Engineer: The target is a SANT domain-containing protein from Hexamita inflata.

Target sequence: MRTNSIKHQLIQNICMVQEIHCVIHQILDRELKEIDVSRKRWTQAEDQLLKLGMELYTDVNTLAKIVVSKTKAQIYFRVRYLRERQERLDERVTSIQAK

Starting minibinder: SKEVVKAFKKLKDALEKIKQKNKDLLDEVNKEKDDDDEVKEIKKMFDKNTRKAKILIAILEALIEILN

Here is the predicted structure of the unmutated complex.
């Protein structure tokens, strides 16, 4: 049945993406745990990485593993800043729509 | 670190292939005129998996840039 074949391939593709996701974490945990953290400002690549990580994770400890060049504290404050900025933008949009 | 970058590039390539497979399969599903609830759910699952693959690809690209 064509639909059953497509569902099997879909399930296979889901499993493969999940396996790759796990391997990314294994590499980060094994190979990069000893990288010196940067105290420099946030580069575009670092900001992009944090924003992409926030789409997948809510946990700051996991985000700290993904954003390899920043400390947990730096990530905590950056996440808080980005969320507060987004809340301000949403409030402006809601205020405009209510008028 | 050079070895890590190579590994991330290989994982990115693998995700690009899965993304293309999802696109091809979704195109096949879209040829069906019957859009019942099961077909709608299958389309949503393909889109969700493709979105996750895109996010992981972008994460890998950013990691490669940071580590180079």
């Amino acid at each position: 049945m064509r639909t059953n074949s497509i569902k099997h391939q879909l399930i296979q593709n889901i499993c493969m993406v999940q396996e790759i996701h796990c391997v990314i974490h294994q590499i980060l945990d094994r190979e990069l745990k000893e990288i010196d953290v940067s105290r420099k400002r946030w580069t575009q690549a670092e900001d992009q990485l944090l924003k992409l990580g926030m789409e997948l994770y809510t946990d700051v400890n996991t985000l700290a593993k993904i954003v390899v060049s920043k400390t947990k504290a730096q990530i905590y404050f950056r996440v808080r800043y980005l969320r507060e900025r987004q809340e301000r933008l949403d409030e402006r949009v809601t205020s405009i729509q209510a008028k | 670190s050079k070895e890590v970058v190579k590994a991330f590039k290989k994982l990115k390539d693998a995700l690009e292939k899965i993304k293309q497979k999802n696109k091809d399969l979704l195109d096949e599903v879209n040829k069906e005129k019957d859009d019942d609830d099961e077909v709608k759910e299958i389309k949503k699952m393909f889109d969700k998996n493709t979105r996750k693959a895109k996010i992981l690809i972008a994460i890998l690209e950013a990691l490669i840039e940071i580590l180079n």

Analyst: Every structure and outcome here is computed, so the rankings reflect predictions rather than measured affinities.

Engineer: What happens with F to I at position 46 and I to M at position 59, both in the binder's second helix?

Analyst: Predicted binding is essentially unchanged, so the starting design remains the incumbent, the best so far. The smaller I46 keeps the target's L10 but loses its I6. The flexible M59 still meets target L49 and L52 and also reaches L56 and I66, with no net benefit.

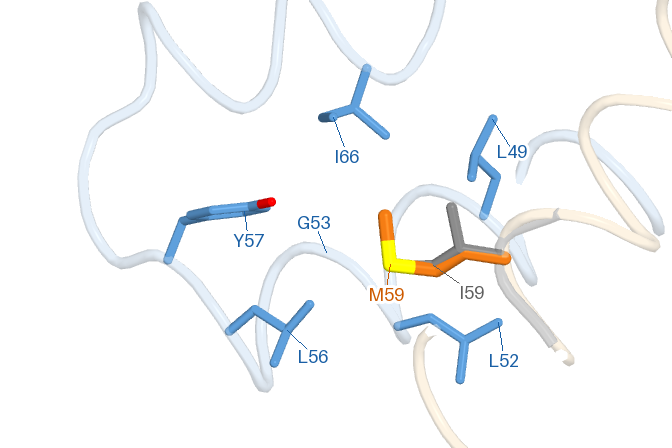
I to M at position 59 near target L49, L52, L56 and I66, with the old side chain gray, the new one orange and target residues blue. In every panel, a dashed line is a polar contact in that particular model; the text goes by what most predictions agree on, which may be fewer bonds.

Engineer: How about V to L at position 4, I to K at position 18 and A to V at position 58?

Analyst: That mutant is a poorer predicted binder and is dropped. In the first helix, L4 keeps target E31 but loses the hydrophobic I27 and L32. K18 adds a backbone hydrogen bond to target N13, yet brings a charge beside M16 and V17. In the second helix, V58 adds target Q48. Any of these swaps could be responsible.

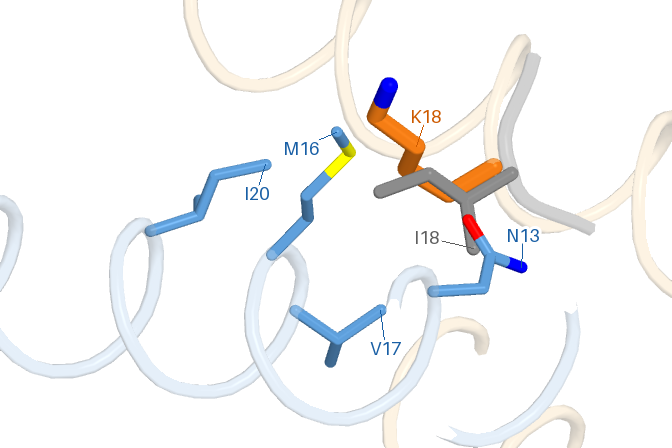
I to K at position 18, beside target N13, M16, V17 and I20.

Engineer: And A to G at position 58 with E to D at position 65, in the second helix?

Analyst: It comes out ahead in the prediction and becomes the incumbent. Both side chains shrink: G58 nearly loses touch with target L52, while D65 stays against target A45. No new contact explains the gain.

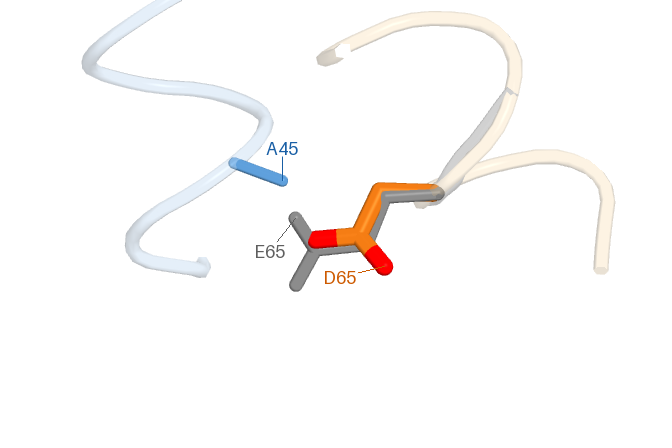
E to D at position 65, next to target A45.

Engineer: What about K to A at position 31, K to R at position 44 and N to Q at position 68?

Analyst: The ranking holds level, and the incumbent stays. These residues lie in the first helix, second helix and tail, respectively, and none makes lasting contact with the target before or after.

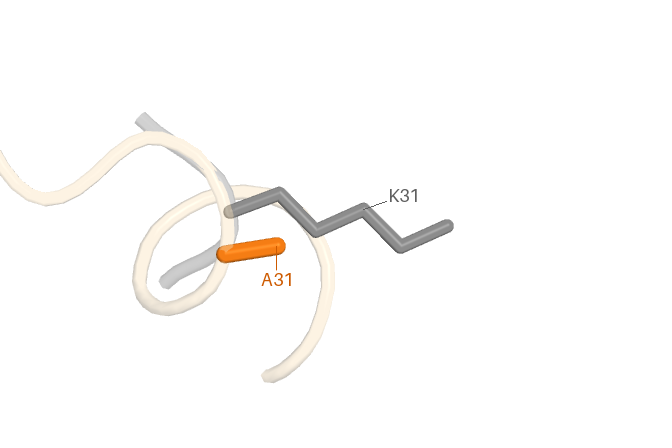
K to A at position 31, with no target residue close enough to draw.

Engineer: Suppose the first helix gets A to K at position 7 and K to S at position 21?

Analyst: This mutant ranks higher, and both swaps carry forward. Binder A7 only grazed target I27, whereas lysine lays its hydrocarbon stem against it and forms a salt bridge with target E31. The short S21 turns a glancing contact with target N13 into a hydrogen bond. Either or both may help.

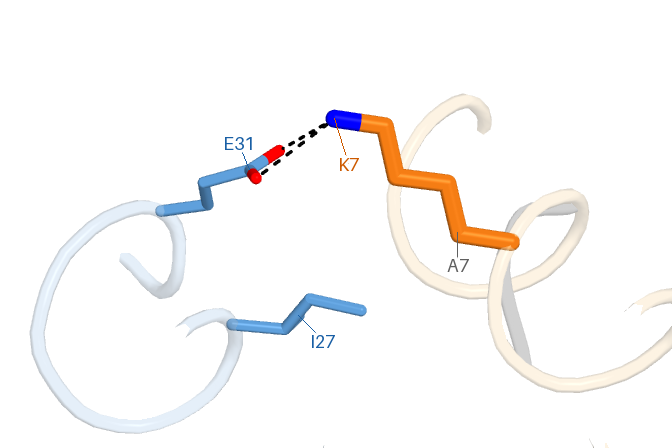
A to K at position 7, alongside target I27 and E31.

Engineer: What do A to V at position 62 and L to S at position 67 do, near the second helix's end?

Analyst: They make it far less likely to bind, by the model, and are discarded. V62 adds target A45 and Q48 to its contact with L49, but the small, polar S67 abandons target L32 and I35. Losing that hydrophobic cover is a plausible cause, though crowding by valine could contribute.

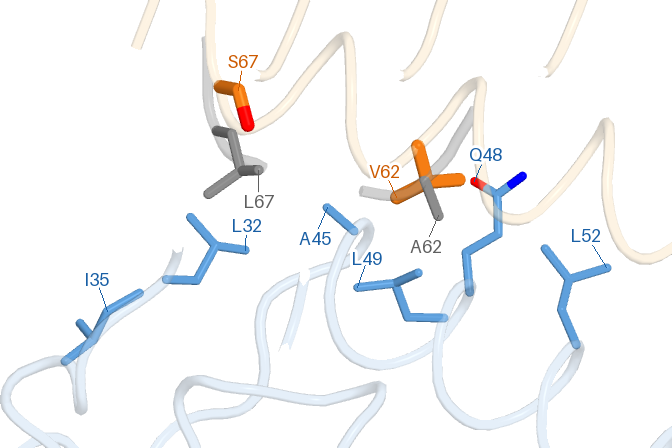
A to V at position 62 and L to S at position 67, near target L32, I35, A45, Q48 and L49.

Engineer: How does L to H at position 25 fare with I to Q at position 59?

Analyst: Predicted binding is greatly reduced, so the incumbent stands. H25, in the first helix, meets target Q9 as leucine did. Q59 loses target L52 and hydrogen-bonds to the backbone of target I66. A polar amide probably suits this hydrophobic pocket poorly, although the swaps aren't separated.

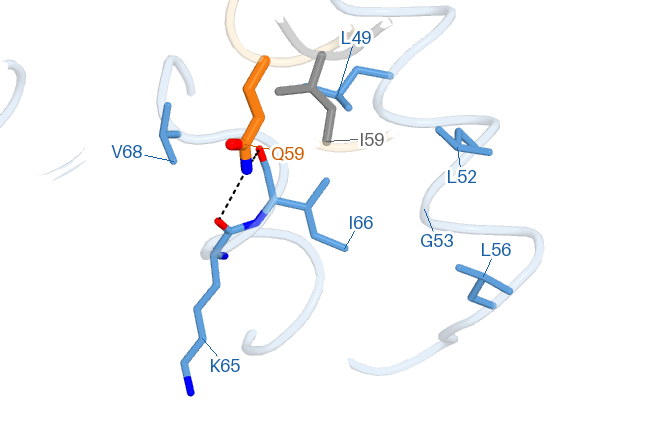
I to Q at position 59, among target L49, L52, L56 and I66.

Engineer: And I to W at position 42 with L to V at position 60, both in the second helix?

Analyst: The two designs rank about the same, and neither swap is kept. W42 spreads from target K7 onto T3, I6 and L10, while the shorter V60 still reaches target I24. Covering more surface doesn't automatically improve the prediction.

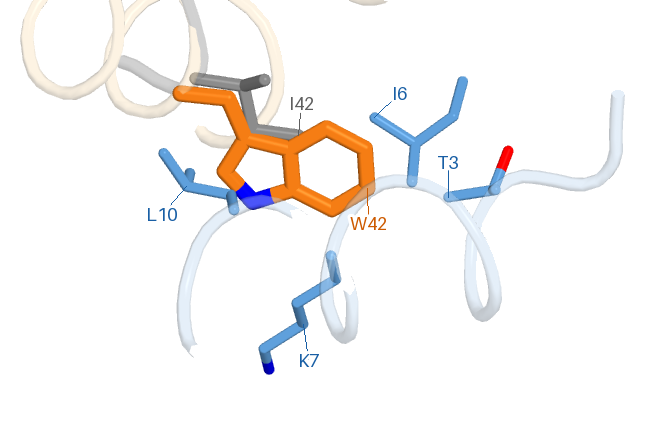
I to W at position 42, against target T3, I6, K7 and L10.

Engineer: What about K to A at position 7, K to P at position 52 and I to M at position 59?

Analyst: It comes out behind in the prediction and is set aside. A7 forfeits the salt bridge to target E31. P52 loses lysine's hydrogen bonds to target Q18 and H21, and proline can distort the second helix. M59 retains target L49 and L52 and appeared earlier in a level mutant, so the lysine swaps are the likelier causes.

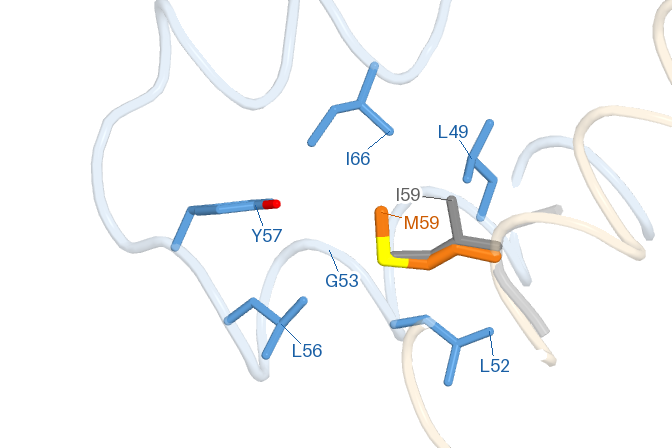
I to M at position 59, near target L49, L52, L56 and I66.

Engineer: Take I to L at position 42, F to M at position 46 and K to Y at position 52. What then?

Analyst: Predicted binding hardly moves, leaving the incumbent in place. L42 keeps target K7, and M46 keeps L10 but loses I6. Y52 lies against target V17, Q18, H21 and L56 and still hydrogen-bonds to H21, suggesting that this position needs no positive charge.

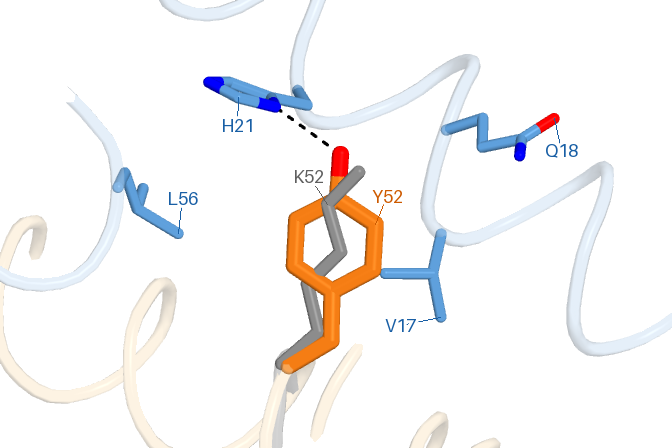
K to Y at position 52, beside target V17, Q18, H21 and L56.

Engineer: How about A to N at position 14, F to L at position 46 and R to H at position 51?

Analyst: It ties with the incumbent, which stays. N14, in the first helix, only brushes target I20, like alanine. L46 holds target L10 but not I6. In the second helix, H51 replaces a salt bridge to target E55 with a hydrogen bond, so that charge pair seems dispensable.

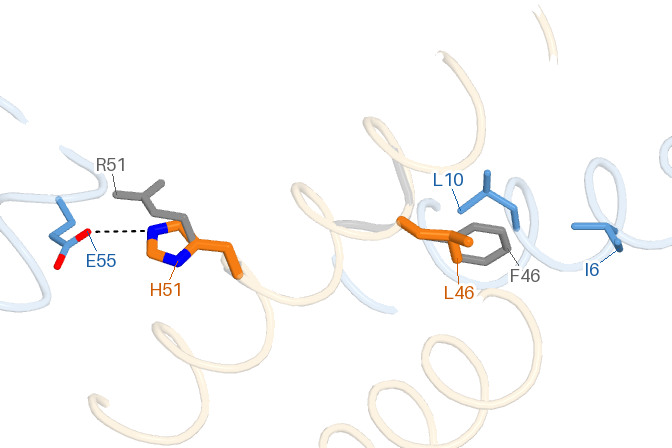
F to L at position 46 and R to H at position 51, with target I6, L10 and E55.

Engineer: And L to Q at position 11 with I to V at position 18, along the first helix?

Analyst: It is about as likely to bind, by the model, and isn't adopted. Q11 preserves the contacts with target I20 and V23, perhaps through its nonpolar stem. V18 is shorter than isoleucine but still meets target N13, M16 and V17.

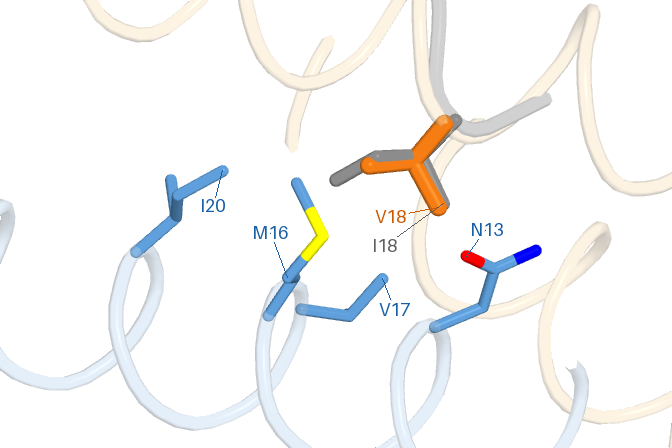
I to V at position 18, facing target N13, M16, V17 and I20.

Engineer: What comes of L to W at position 11, N to L at position 22 and F to W at position 46?

Analyst: A better predicted binder, which takes over as the incumbent. W11 sets a broad ring against the same target I20 and V23. L22, also in the first helix, trades a hydrogen bond to target N13 for nonpolar contact, and W46 rests against target L10. Greater hydrophobic burial may explain the gain, but no single swap can be credited.

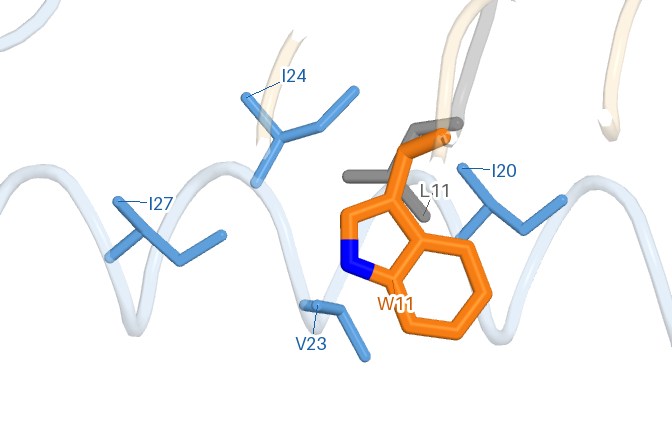
L to W at position 11, near target I20, V23, I24 and I27.

Engineer: What about A to S at position 14 and D to T at position 65?

Analyst: Predicted binding stays level, so neither carries forward. S14 only skims target I20, as alanine does, and T65 firms up what is by now a faint contact with target A45. Both positions look peripheral.

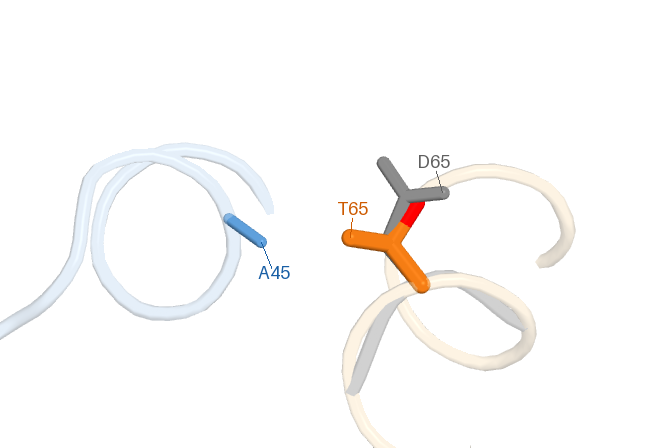
D to T at position 65, next to target A45.

Engineer: And N to D at position 49 with I to M at position 59, in the second helix?

Analyst: The rank is much the same, and the incumbent holds. D49 is similar in shape to asparagine and keeps target I14 and V17 despite its charge. M59 again adds target I66 to L49 and L52, without evident benefit.

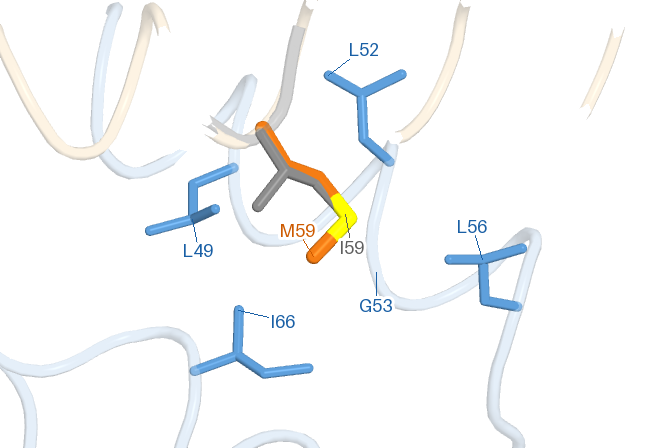
I to M at position 59, surrounded by target L49, L52, G53, L56 and I66.

Engineer: How does K to I at position 7 do with W to Y at position 46?

Analyst: It ranks far lower and is dropped. I7 touches target I27 but cannot form the salt bridge to E31. Y46 loses target L10, as does neighbouring binder M45. Tyrosine's hydroxyl may suit that nonpolar patch poorly, but the lost charge pair could matter too.

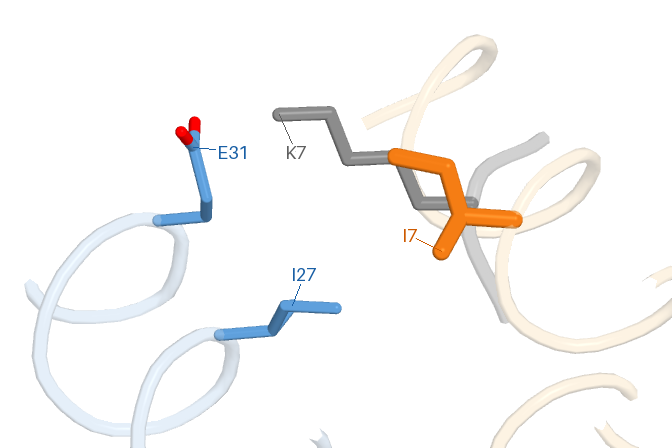
K to I at position 7, near target I27 and E31.

Engineer: What about L to S at position 15 and A to G at position 53?

Analyst: The mutant falls far behind in the prediction and is discarded. In the incumbent, L15 on the first helix covers target V17 and I20, while A53 on the second grazes V17. The model cannot place the mutant reliably, so its contacts are unknown. Serine removes hydrophobic bulk and glycine can loosen a helix, either of which might be the cause.

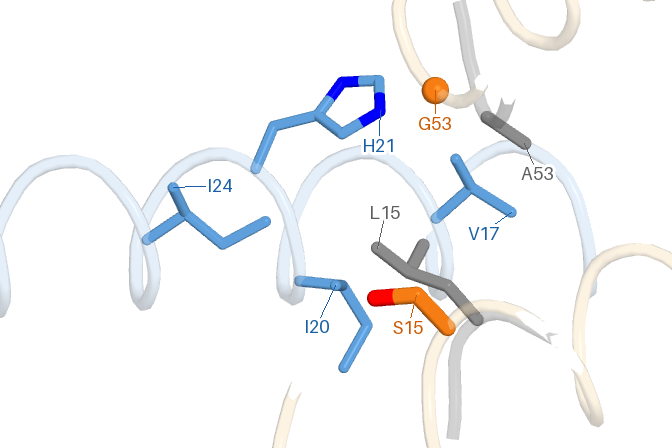
L to S at position 15 and A to G at position 53, near target V17, I20, H21 and I24.

Engineer: And L to F at position 15 with I to F at position 59?

Analyst: This is a much poorer predicted binder, so the incumbent remains. Its placement is too uncertain to read contacts from. Rigid rings may not fit where binder L15 meets target V17 and I20, or where binder I59 meets target L49 and L52.

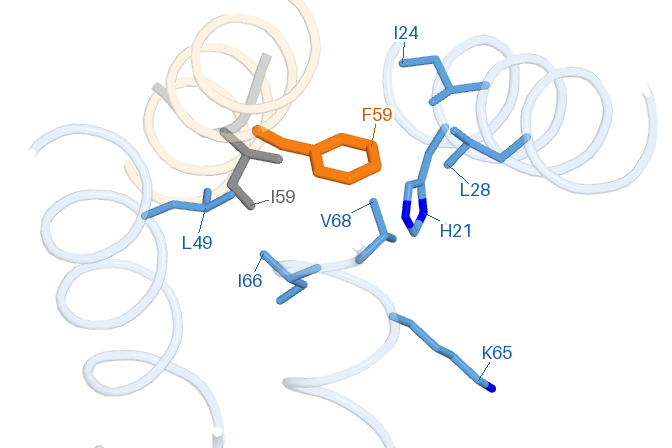
I to F at position 59, with target H21, I24, L28, L49, I66 and V68.

Engineer: Which design is best overall?

Analyst: The incumbent, carrying K7, W11, S21, L22, W46, G58 and D65. It ranks far above the start, with a confidently predicted interface.

Final sequence: SKEVVKKFKKWKDALEKIKQSLKDLLDEVNKEKDDDDEVKEIKKMWDKNTRKAKILIGILEALIDILN

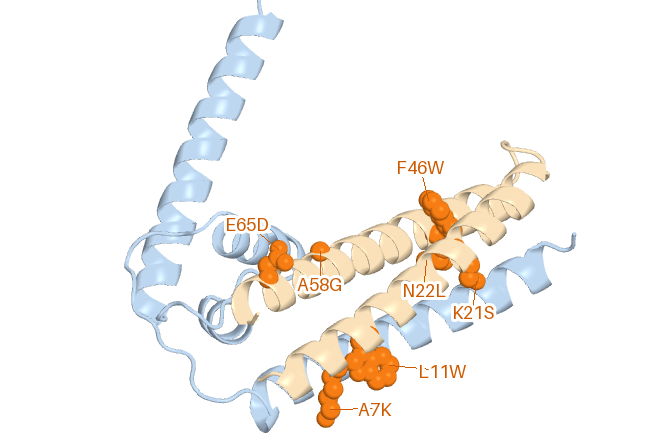
The final complex, with the target pale blue, the binder pale orange and side chains that differ from the start as orange spheres.

Engineer: So what does this target want from a binder?

Analyst: The predictions favor two helices presenting a mostly hydrophobic face, with polar partners at selected spots. On the first, binder V4, F8, W11, L15 and I18 follow the target's surface from L32 back to N13. Lysine at position 7 pairs with target E31, and serine at position 21 hydrogen-bonds to N13.

On the second, position 46 suits a hydrocarbon side chain, methionine or tryptophan against target L10. Position 52 takes lysine or tyrosine, each able to hydrogen-bond to target H21. Position 59 suits isoleucine or methionine against target L49 and L52, and binder L63, I66 and L67 extend that hydrophobic contact.

The changes to avoid are inferred from mutants with several swaps: polar or aromatic residues at positions 15 and 59, serine at 67, proline at 52, tyrosine at 46 and loss of lysine at 7. The model favors hydrophobic side chains sized to their sites, and extra contacts alone often bring no predicted gain.